# Nanobody substitutions at the surface of UPF0235 protein FJM51_12160

The nanobody covers three neighboring parts of UPF0235 protein FJM51_12160 from Paracoccaceae: a loop leading into a strand, the end of an internal helix, and the C-terminal helix.

Target sequence: MARQPPAPTAPRPWKEVPGGVELAVRLTPRGGRAAIDGLAEAGGQPVLRVRVSAPPVEGAANAALIACLSDLLGLPRSAITLLAGERARVKRLRLLAPGIAERLEAIAAGL

Starting nanobody, numbered sequentially along its chain: EVQLVESGGGVVQPGGSLRLSCVASRIIVSRRSMAWYRQTPGNQRDWLATIARNGRLFYADSVKGRFTVSRDNAKNTVYLQMNSLRPEDTALYYCRDIILLYWGQGTLVTVSS

The two are predicted to dock like this:
């Protein structure tokens, strides 16, 4: 019986927490149609690159990010909390839902 | 503009099967991560399954073992094979390019006796 261990998983922009994950995002406002642009690093930490069409007014861009993640991951907006980076391009969010890490892995596997 | 057209929905008895199709234009499905979602009235759309660009398959726990996502690159089409259908699978079903965040019109599946 031949067995091969899986390849190591690249660092992910989320870490598991009770009930969900904490996700790091680098947000580009006024970026045209909303999209996931890939993986990157910010300050040596992995981030998910997200662009939204909303202008770079703090409330509008943050609301658009939450709406984008809600649609992308199939979560109510109430399951998504901005933890840090309200005025910064790099945001940290908490996402609380069963199986959310697997949903995020499905996205990362396509990047 | 990208267009995604879902079809294959209909009325089916519990325990039955359906195959949904999602025909894409202006994107190449073999170069994309494509996903299926469903929605019941008054609820958020729920993720069901993804076929990633690299070919990896992911499923929500609620459909593992019953649903299979696949694609036909020659037809630029993504499929959702749904087996052992239950009344709680009654919903409007959508496919999507998970990276570009587009929604189609959906195809209705009704599971009832």

The binder's third complementarity-determining region (CDR3) meets target residues R33 to I36 and, together with the framework, the helix end at target D71 and L72. CDR2 lies along the C-terminal stretch from target E102 to L111. All structures are computer models, and all effects on binding are predicted from them rather than measured. Each candidate is built on the template, the best design up to that point.

## R53K/L101G

R53K/L101G leaves predicted binding essentially where it was, and the template stays. K53 loses arginine's hydrogen bond to the backbone of target L111. G101 gives up leucine's contacts with target A34 and L72, but its backbone bonds to target R33, and binder R96 gains a salt bridge to target D71. Gains and losses may cancel.

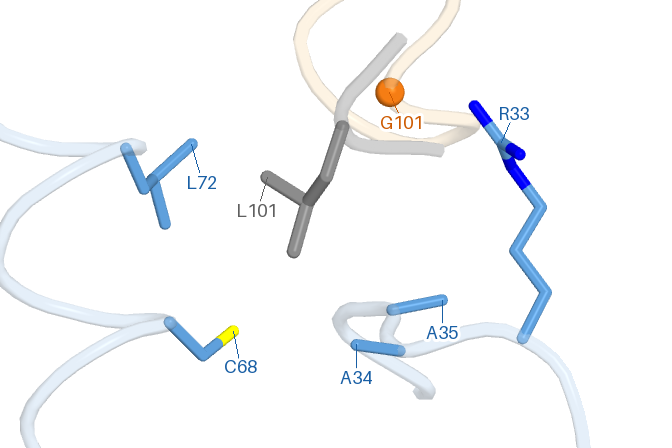
L101G is shown with the old side chain gray, the new residue orange, and target R33, A34, A35, C68 and L72 blue. These views use one predicted model apiece and draw its polar contacts as dashes; the text goes by what most predictions agree on, which may be fewer bonds.

## R31I/S33T

With R31I/S33T, the binder's predicted hold tightens, and this candidate becomes the template. Position 31 makes no lasting contact either way, while T33 grazes target A106 as well as G110. The larger changes lie elsewhere: binder Q44 leaves target L75 and P76 to bond with the S70 backbone, binder R96 pairs with target D71, and the binder's L101 backbone bonds to target R33. A small shift in seating may explain the gain.

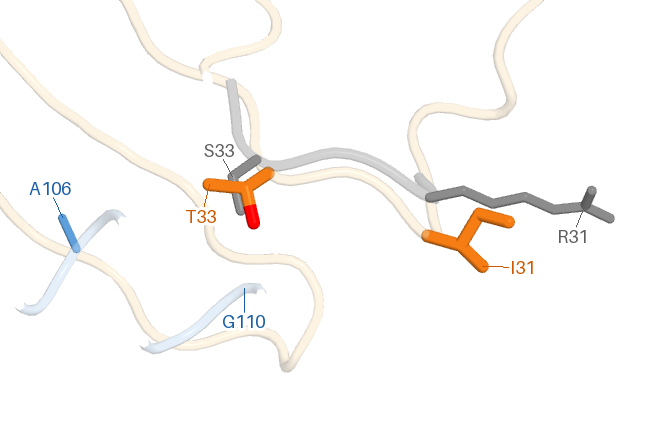
R31I/S33T is shown with target A106 and G110.

## T33S/A52I

For T33S/A52I, the computed binding verdict is favorable, and both substitutions pass into the template. Alanine at binder position 52 meets only target A109, whereas isoleucine also covers G110, against which binder R53 no longer rests. The restored S33 just brushes target G110. A larger nonpolar group plausibly suits these small helix residues, although its contribution is not isolated.

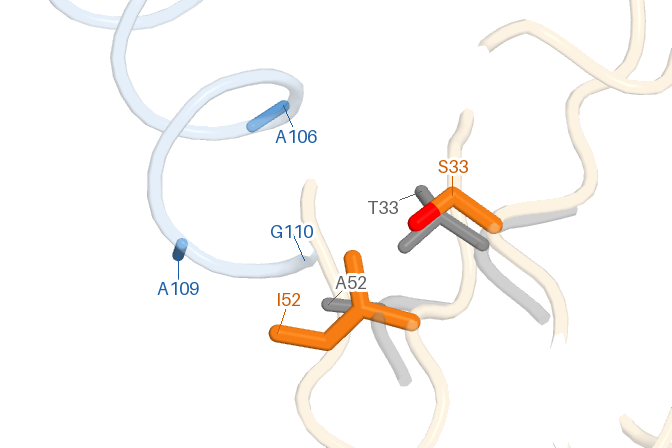
T33S/A52I appears beside target A106, A109 and G110.

## F58Y/L101M

F58Y/L101M pushes predicted binding sharply downward. The ring at position 58 shifts from target E105 and A106 to A106 and A109, while M101 keeps target A34 but exchanges A35 for I36 and C68. Despite new contacts at target G110, binder R56 loses its salt bridge to target E105 and binder Y102 its hydrogen bond to target R33, suggesting that both loops are disturbed.

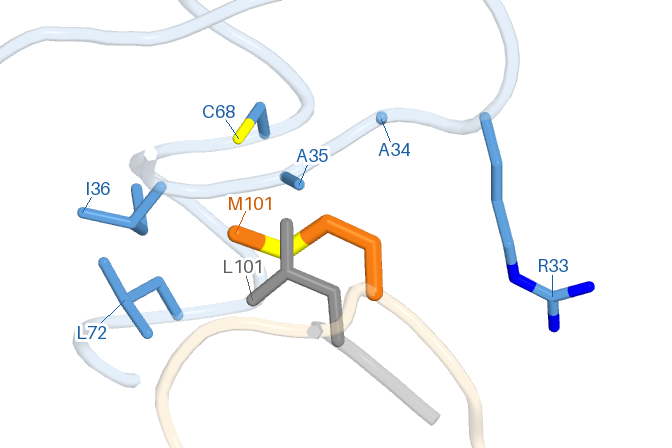
L101M is shown among target residues including A34, A35, I36 and C68.

## S33D/F58H

With S33D/F58H, the modelled hold loosens greatly. The candidate cannot be placed reliably, so its contacts are unknown. Aspartate may be unwelcome near the backbone carbonyls around target G110, and histidine may poorly replace phenylalanine's nonpolar face against target E105 and A106.

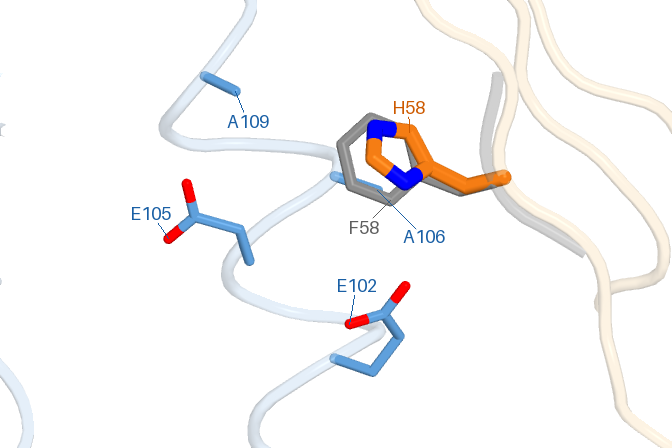
F58H is laid onto the template's pose beside target E102, E105, A106 and A109.

## L101I/Y102F

The predicted verdict on L101I/Y102F is strongly unfavorable. I101 retains target A34 but trades A35 for C68. F102, lacking tyrosine's hydroxyl, loses the hydrogen bond to target R33 and most of the contact. Binder I98 and I99 also leave target L72 and L111, respectively, which suggests a wider displacement of CDR3.

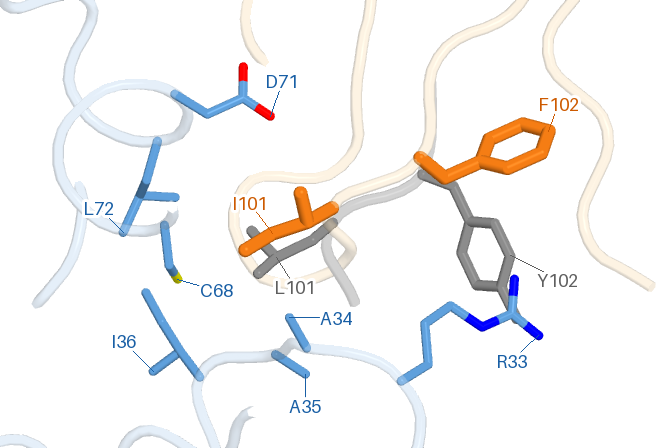
L101I/Y102F is shown with target residues including R33, A34, A35 and C68.

## R32T/L57T

R32T/L57T moves predicted binding upward, and the pair joins the template. Neither position touches the target consistently, before or after. Binder R56 loses its salt bridge to target E105, and binder I99 loses packing against target I36 while keeping their backbone bond. The contacts do not explain the improvement.

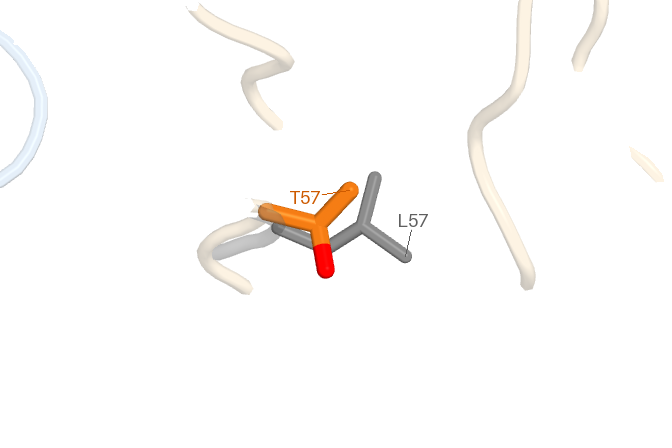
L57T is shown with no target residue near enough to draw.

## I99F/L100W

With I99F/L100W, the expected hold is far looser, and no dependable arrangement emerges. In the template, I99 bonds backbone to backbone with target I36 and rests against L111, while binder L100 skims target R33 to A35. Two bulky rings may prevent the loop from lying along the strand.

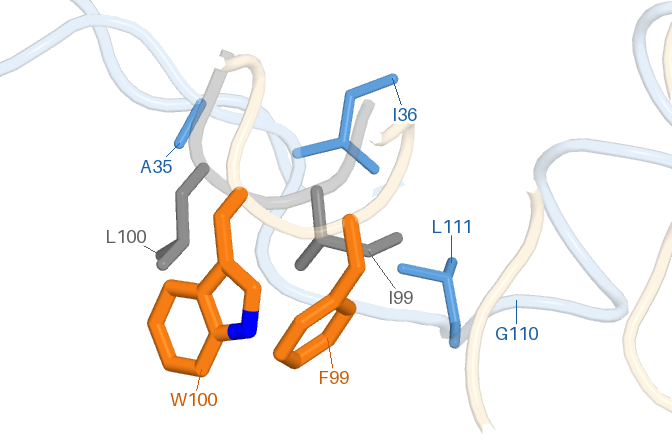
I99F/L100W appears with target A35, I36, G110 and L111.

## I98L/L100K

For I98L/L100K, the computed verdict is strongly unfavorable. Isoleucine at position 98 sits against target L72, whereas leucine only grazes I36, L72 and I107, so the location of the side-chain branch may matter. K100 remains as peripheral as the leucine it replaces, but binder Y102 loses its hydrogen bond to target R33.

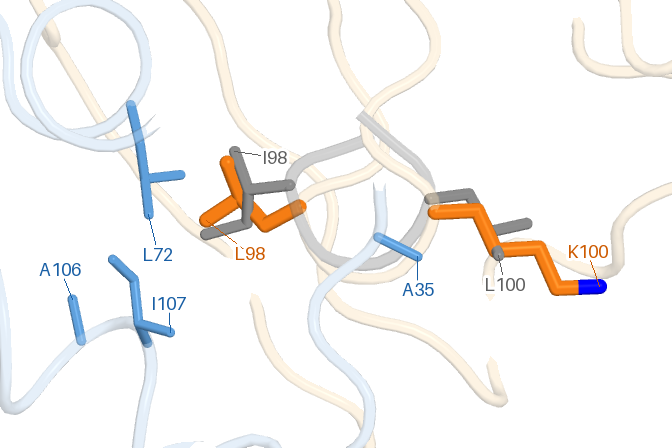
I98L/L100K is shown near target A35, L72, A106 and I107.

## I98L/Y102F

I98L/Y102F pushes modelled binding downward. L98 again lacks firm contact with target L72, and F102 stays against target R33 without a hydrogen bond. Both substitutions are conservative, yet each removes a specific interaction, and either could account for the decline.

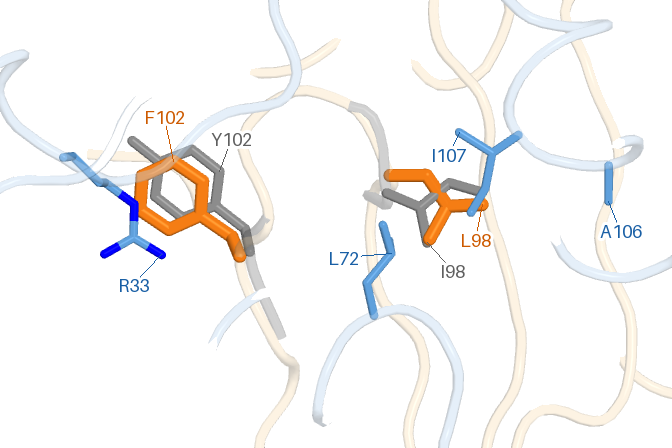
I98L/Y102F is shown near target R33, L72, A106 and I107.

## S33Q/I99M

With S33Q/I99M, the predicted hold loosens greatly. Q33 reaches target I107 and G110 and bonds to the I107 backbone, while M99 preserves isoleucine's interactions with target I36 and L111. Binder F58 loses contact with target E105, but the contacts scarcely explain so large a decline.

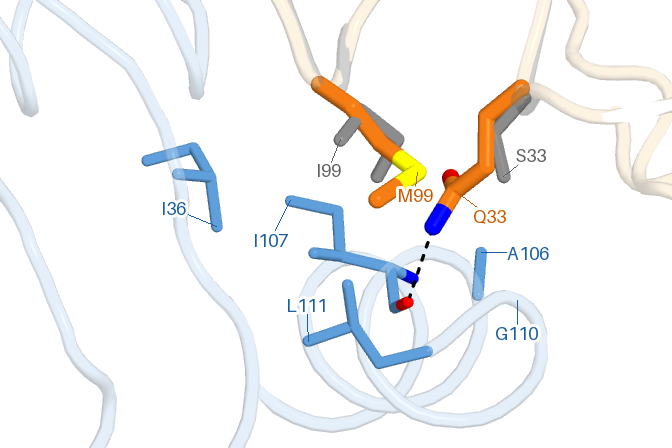
S33Q/I99M appears with target I36, A106, I107, G110 and L111.

## T50N/L101K

The modelled verdict on T50N/L101K is strongly unfavorable. N50 turns a glancing contact with target A106 into a hydrogen bond to its backbone. K101, however, keeps only target A34, losing A35, I36 and the bond to R33. Binder Q44 and R53 also lose bonds to the target backbone. A charged side chain probably suits the nonpolar strand patch poorly.

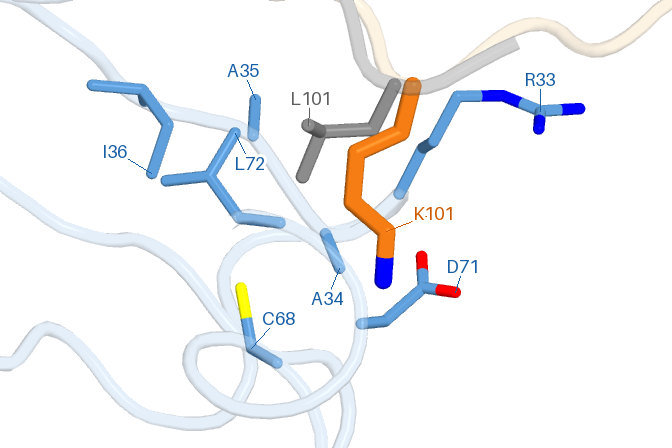
L101K is shown with target residues including R33, A34, A35 and I36.

## I52F/L101Y

I52F/L101Y drives predicted binding far downward, leaving the binder's placement uncertain. In the template, I52 lies against target A109 and G110, and binder L101 against target A34 to I36. Aromatic rings may be too large for one or both sites.

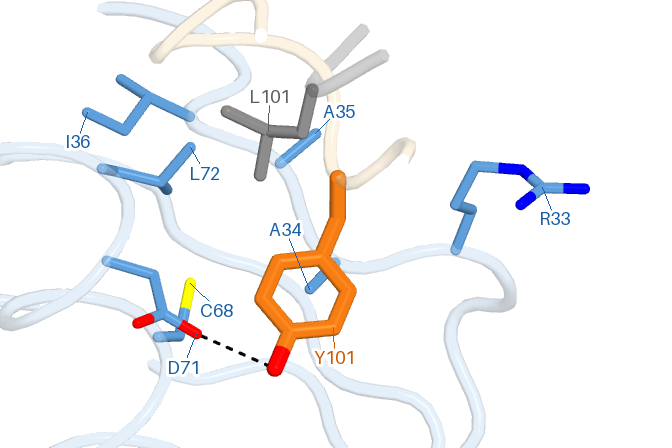
L101Y appears among target residues including A34, I36, C68 and L72.

## I98L/L100N

With I98L/L100N, the computed hold loosens. L98 once more only brushes target L72, and N100 skims target R33 and A34 without reaching A35. Binder Q44 loses its bond to the target S70 backbone. The recurring decline casts suspicion on I98L, although it is not tested alone.

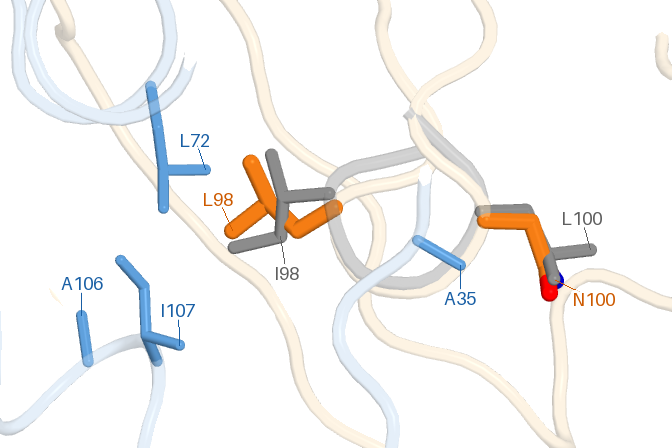
I98L/L100N is shown beside target A35, L72, A106 and I107.

## L100V/Y102D

For L100V/Y102D, the predicted verdict is strongly unfavorable. D102 forms a salt bridge with target R33 in place of tyrosine's hydrogen bond, while V100 loses leucine's light contacts. The backbone bond between binder I99 and target I36 disappears, as does the packing of binder I98 against target L72. The new charge pair apparently cannot offset these losses.

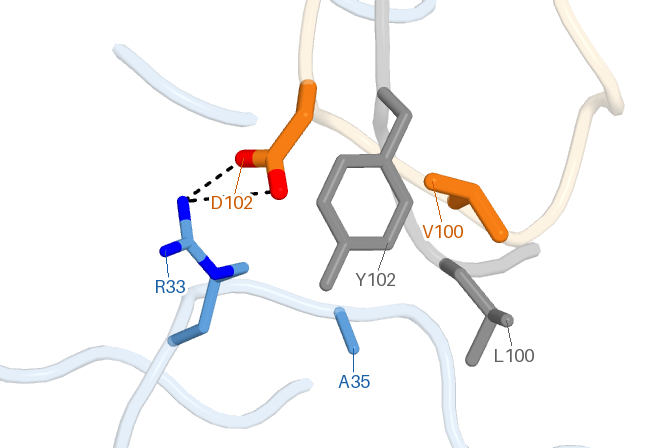
L100V/Y102D is shown with target R33 and A35.

## S33D/R96L

S33D/R96L sends expected binding steeply downward, and no trustworthy complex results. Binder R96 normally engages target D71 through both a salt bridge and a bond to its backbone, neither of which a leucine side chain can make. Aspartate near the target's C-terminus may add repulsion.

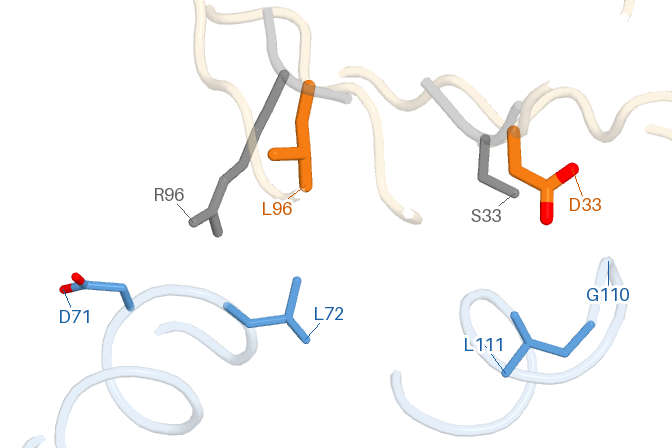
S33D/R96L appears with target D71, L72, G110 and L111.

## R56N/L100I

With R56N/L100I, the modelled hold loosens. N56 gives up arginine's faint contacts with target E105 and A109, while I100 grazes target R33 to A35 as leucine does. Losing a positive charge near target E105 may contribute, but the contacts offer little evidence.

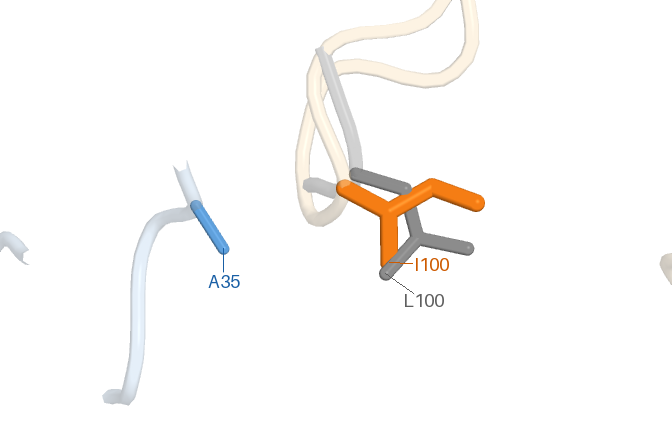
L100I is shown beside target A35.

## I52R/I99Y

The computed verdict on I52R/I99Y is strongly unfavorable, and the binding geometry is unresolved. Arginine introduces length and charge where isoleucine covers target A109 and G110. Tyrosine at position 99, like phenylalanine, may crowd the space by target I36 and L111.

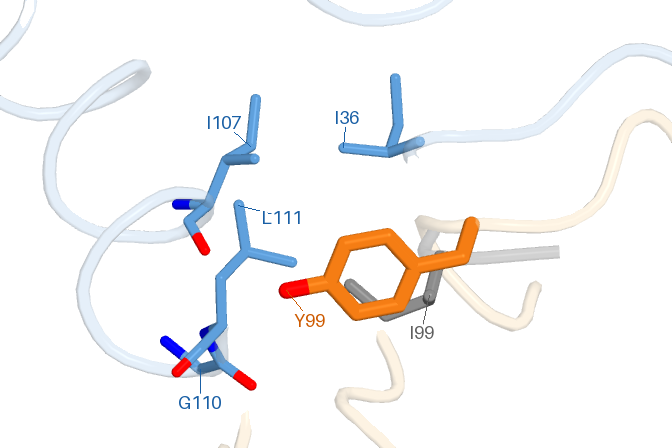
I99Y is laid onto the template's pose near target I36, I107, G110 and L111.

## R53I/F58D

R53I/F58D pushes predicted binding far downward, again without a reliable placement. Isoleucine lacks the polar group with which binder R53 bonds to the target G110 backbone. Aspartate removes the ring covering target E105, A106 and A109, and may also be repelled by E105.

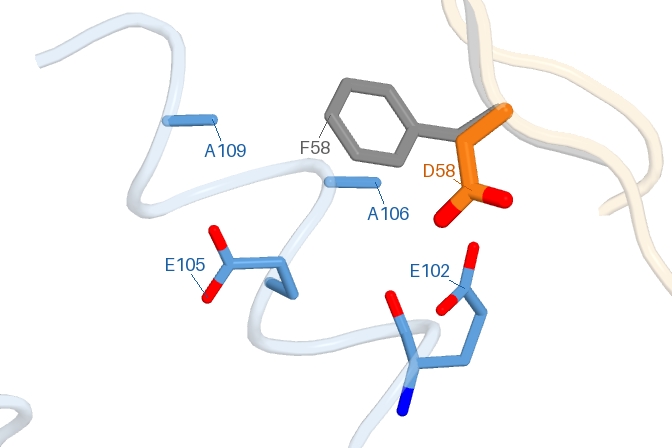
F58D is laid onto the template's pose near target E102, E105, A106 and A109.

## R31I/R32T/A52I/L57T

The best design carries R31I/R32T/A52I/L57T, with position 33 returned to serine. Its interface is modelled with confidence, and its predicted binding is far better than that of the starting nanobody.

Final sequence: EVQLVESGGGVVQPGGSLRLSCVASRIIVSITSMAWYRQTPGNQRDWLATIIRNGRTFYADSVKGRFTVSRDNAKNTVYLQMNSLRPEDTALYYCRDIILLYWGQGTLVTVSS

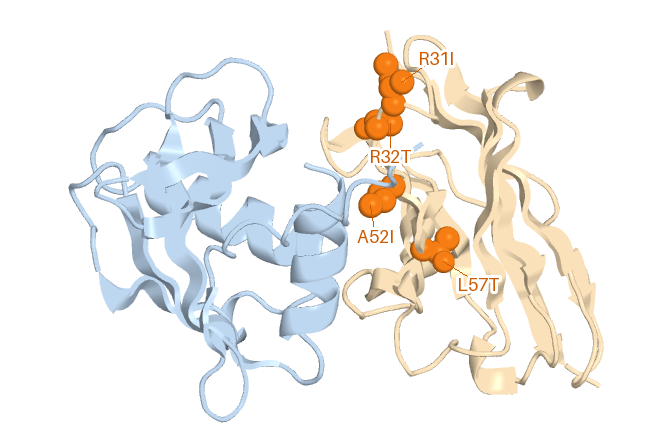
The final complex shows the target in pale blue, the binder in pale orange, and the side chains that differ from the start as orange spheres.

The predictions favor a CDR3 that spans the target's strand and internal helix. This means arginine at binder position 96 for target D71, isoleucine at 98 for target L72, isoleucine at 99 for target L111 with a backbone bond to I36, and tyrosine at 102 for target R33. Leucine suits binder positions 100 and 101, although glycine at 101 is tolerated alongside R53K. Framework residues Y37, Q44 and W47 add contacts with target L72, S70 and R103, respectively.

Along the C-terminal helix, the favored binder has a medium-sized nonpolar residue at 52, a hydrogen-bond donor at 53, phenylalanine at 58 and a small neutral residue at 33. Binder I31, T32 and T57 accompany predicted gains without steady contacts of their own.

Because the substitutions come in pairs, individual preferences remain inferences. The predictions nevertheless argue against leucine at binder position 98, aromatic rings at 99, aspartate at 33 and more polar replacements at 58. They also disfavor adding a hydrogen bond or salt bridge at the expense of existing packing and backbone bonds.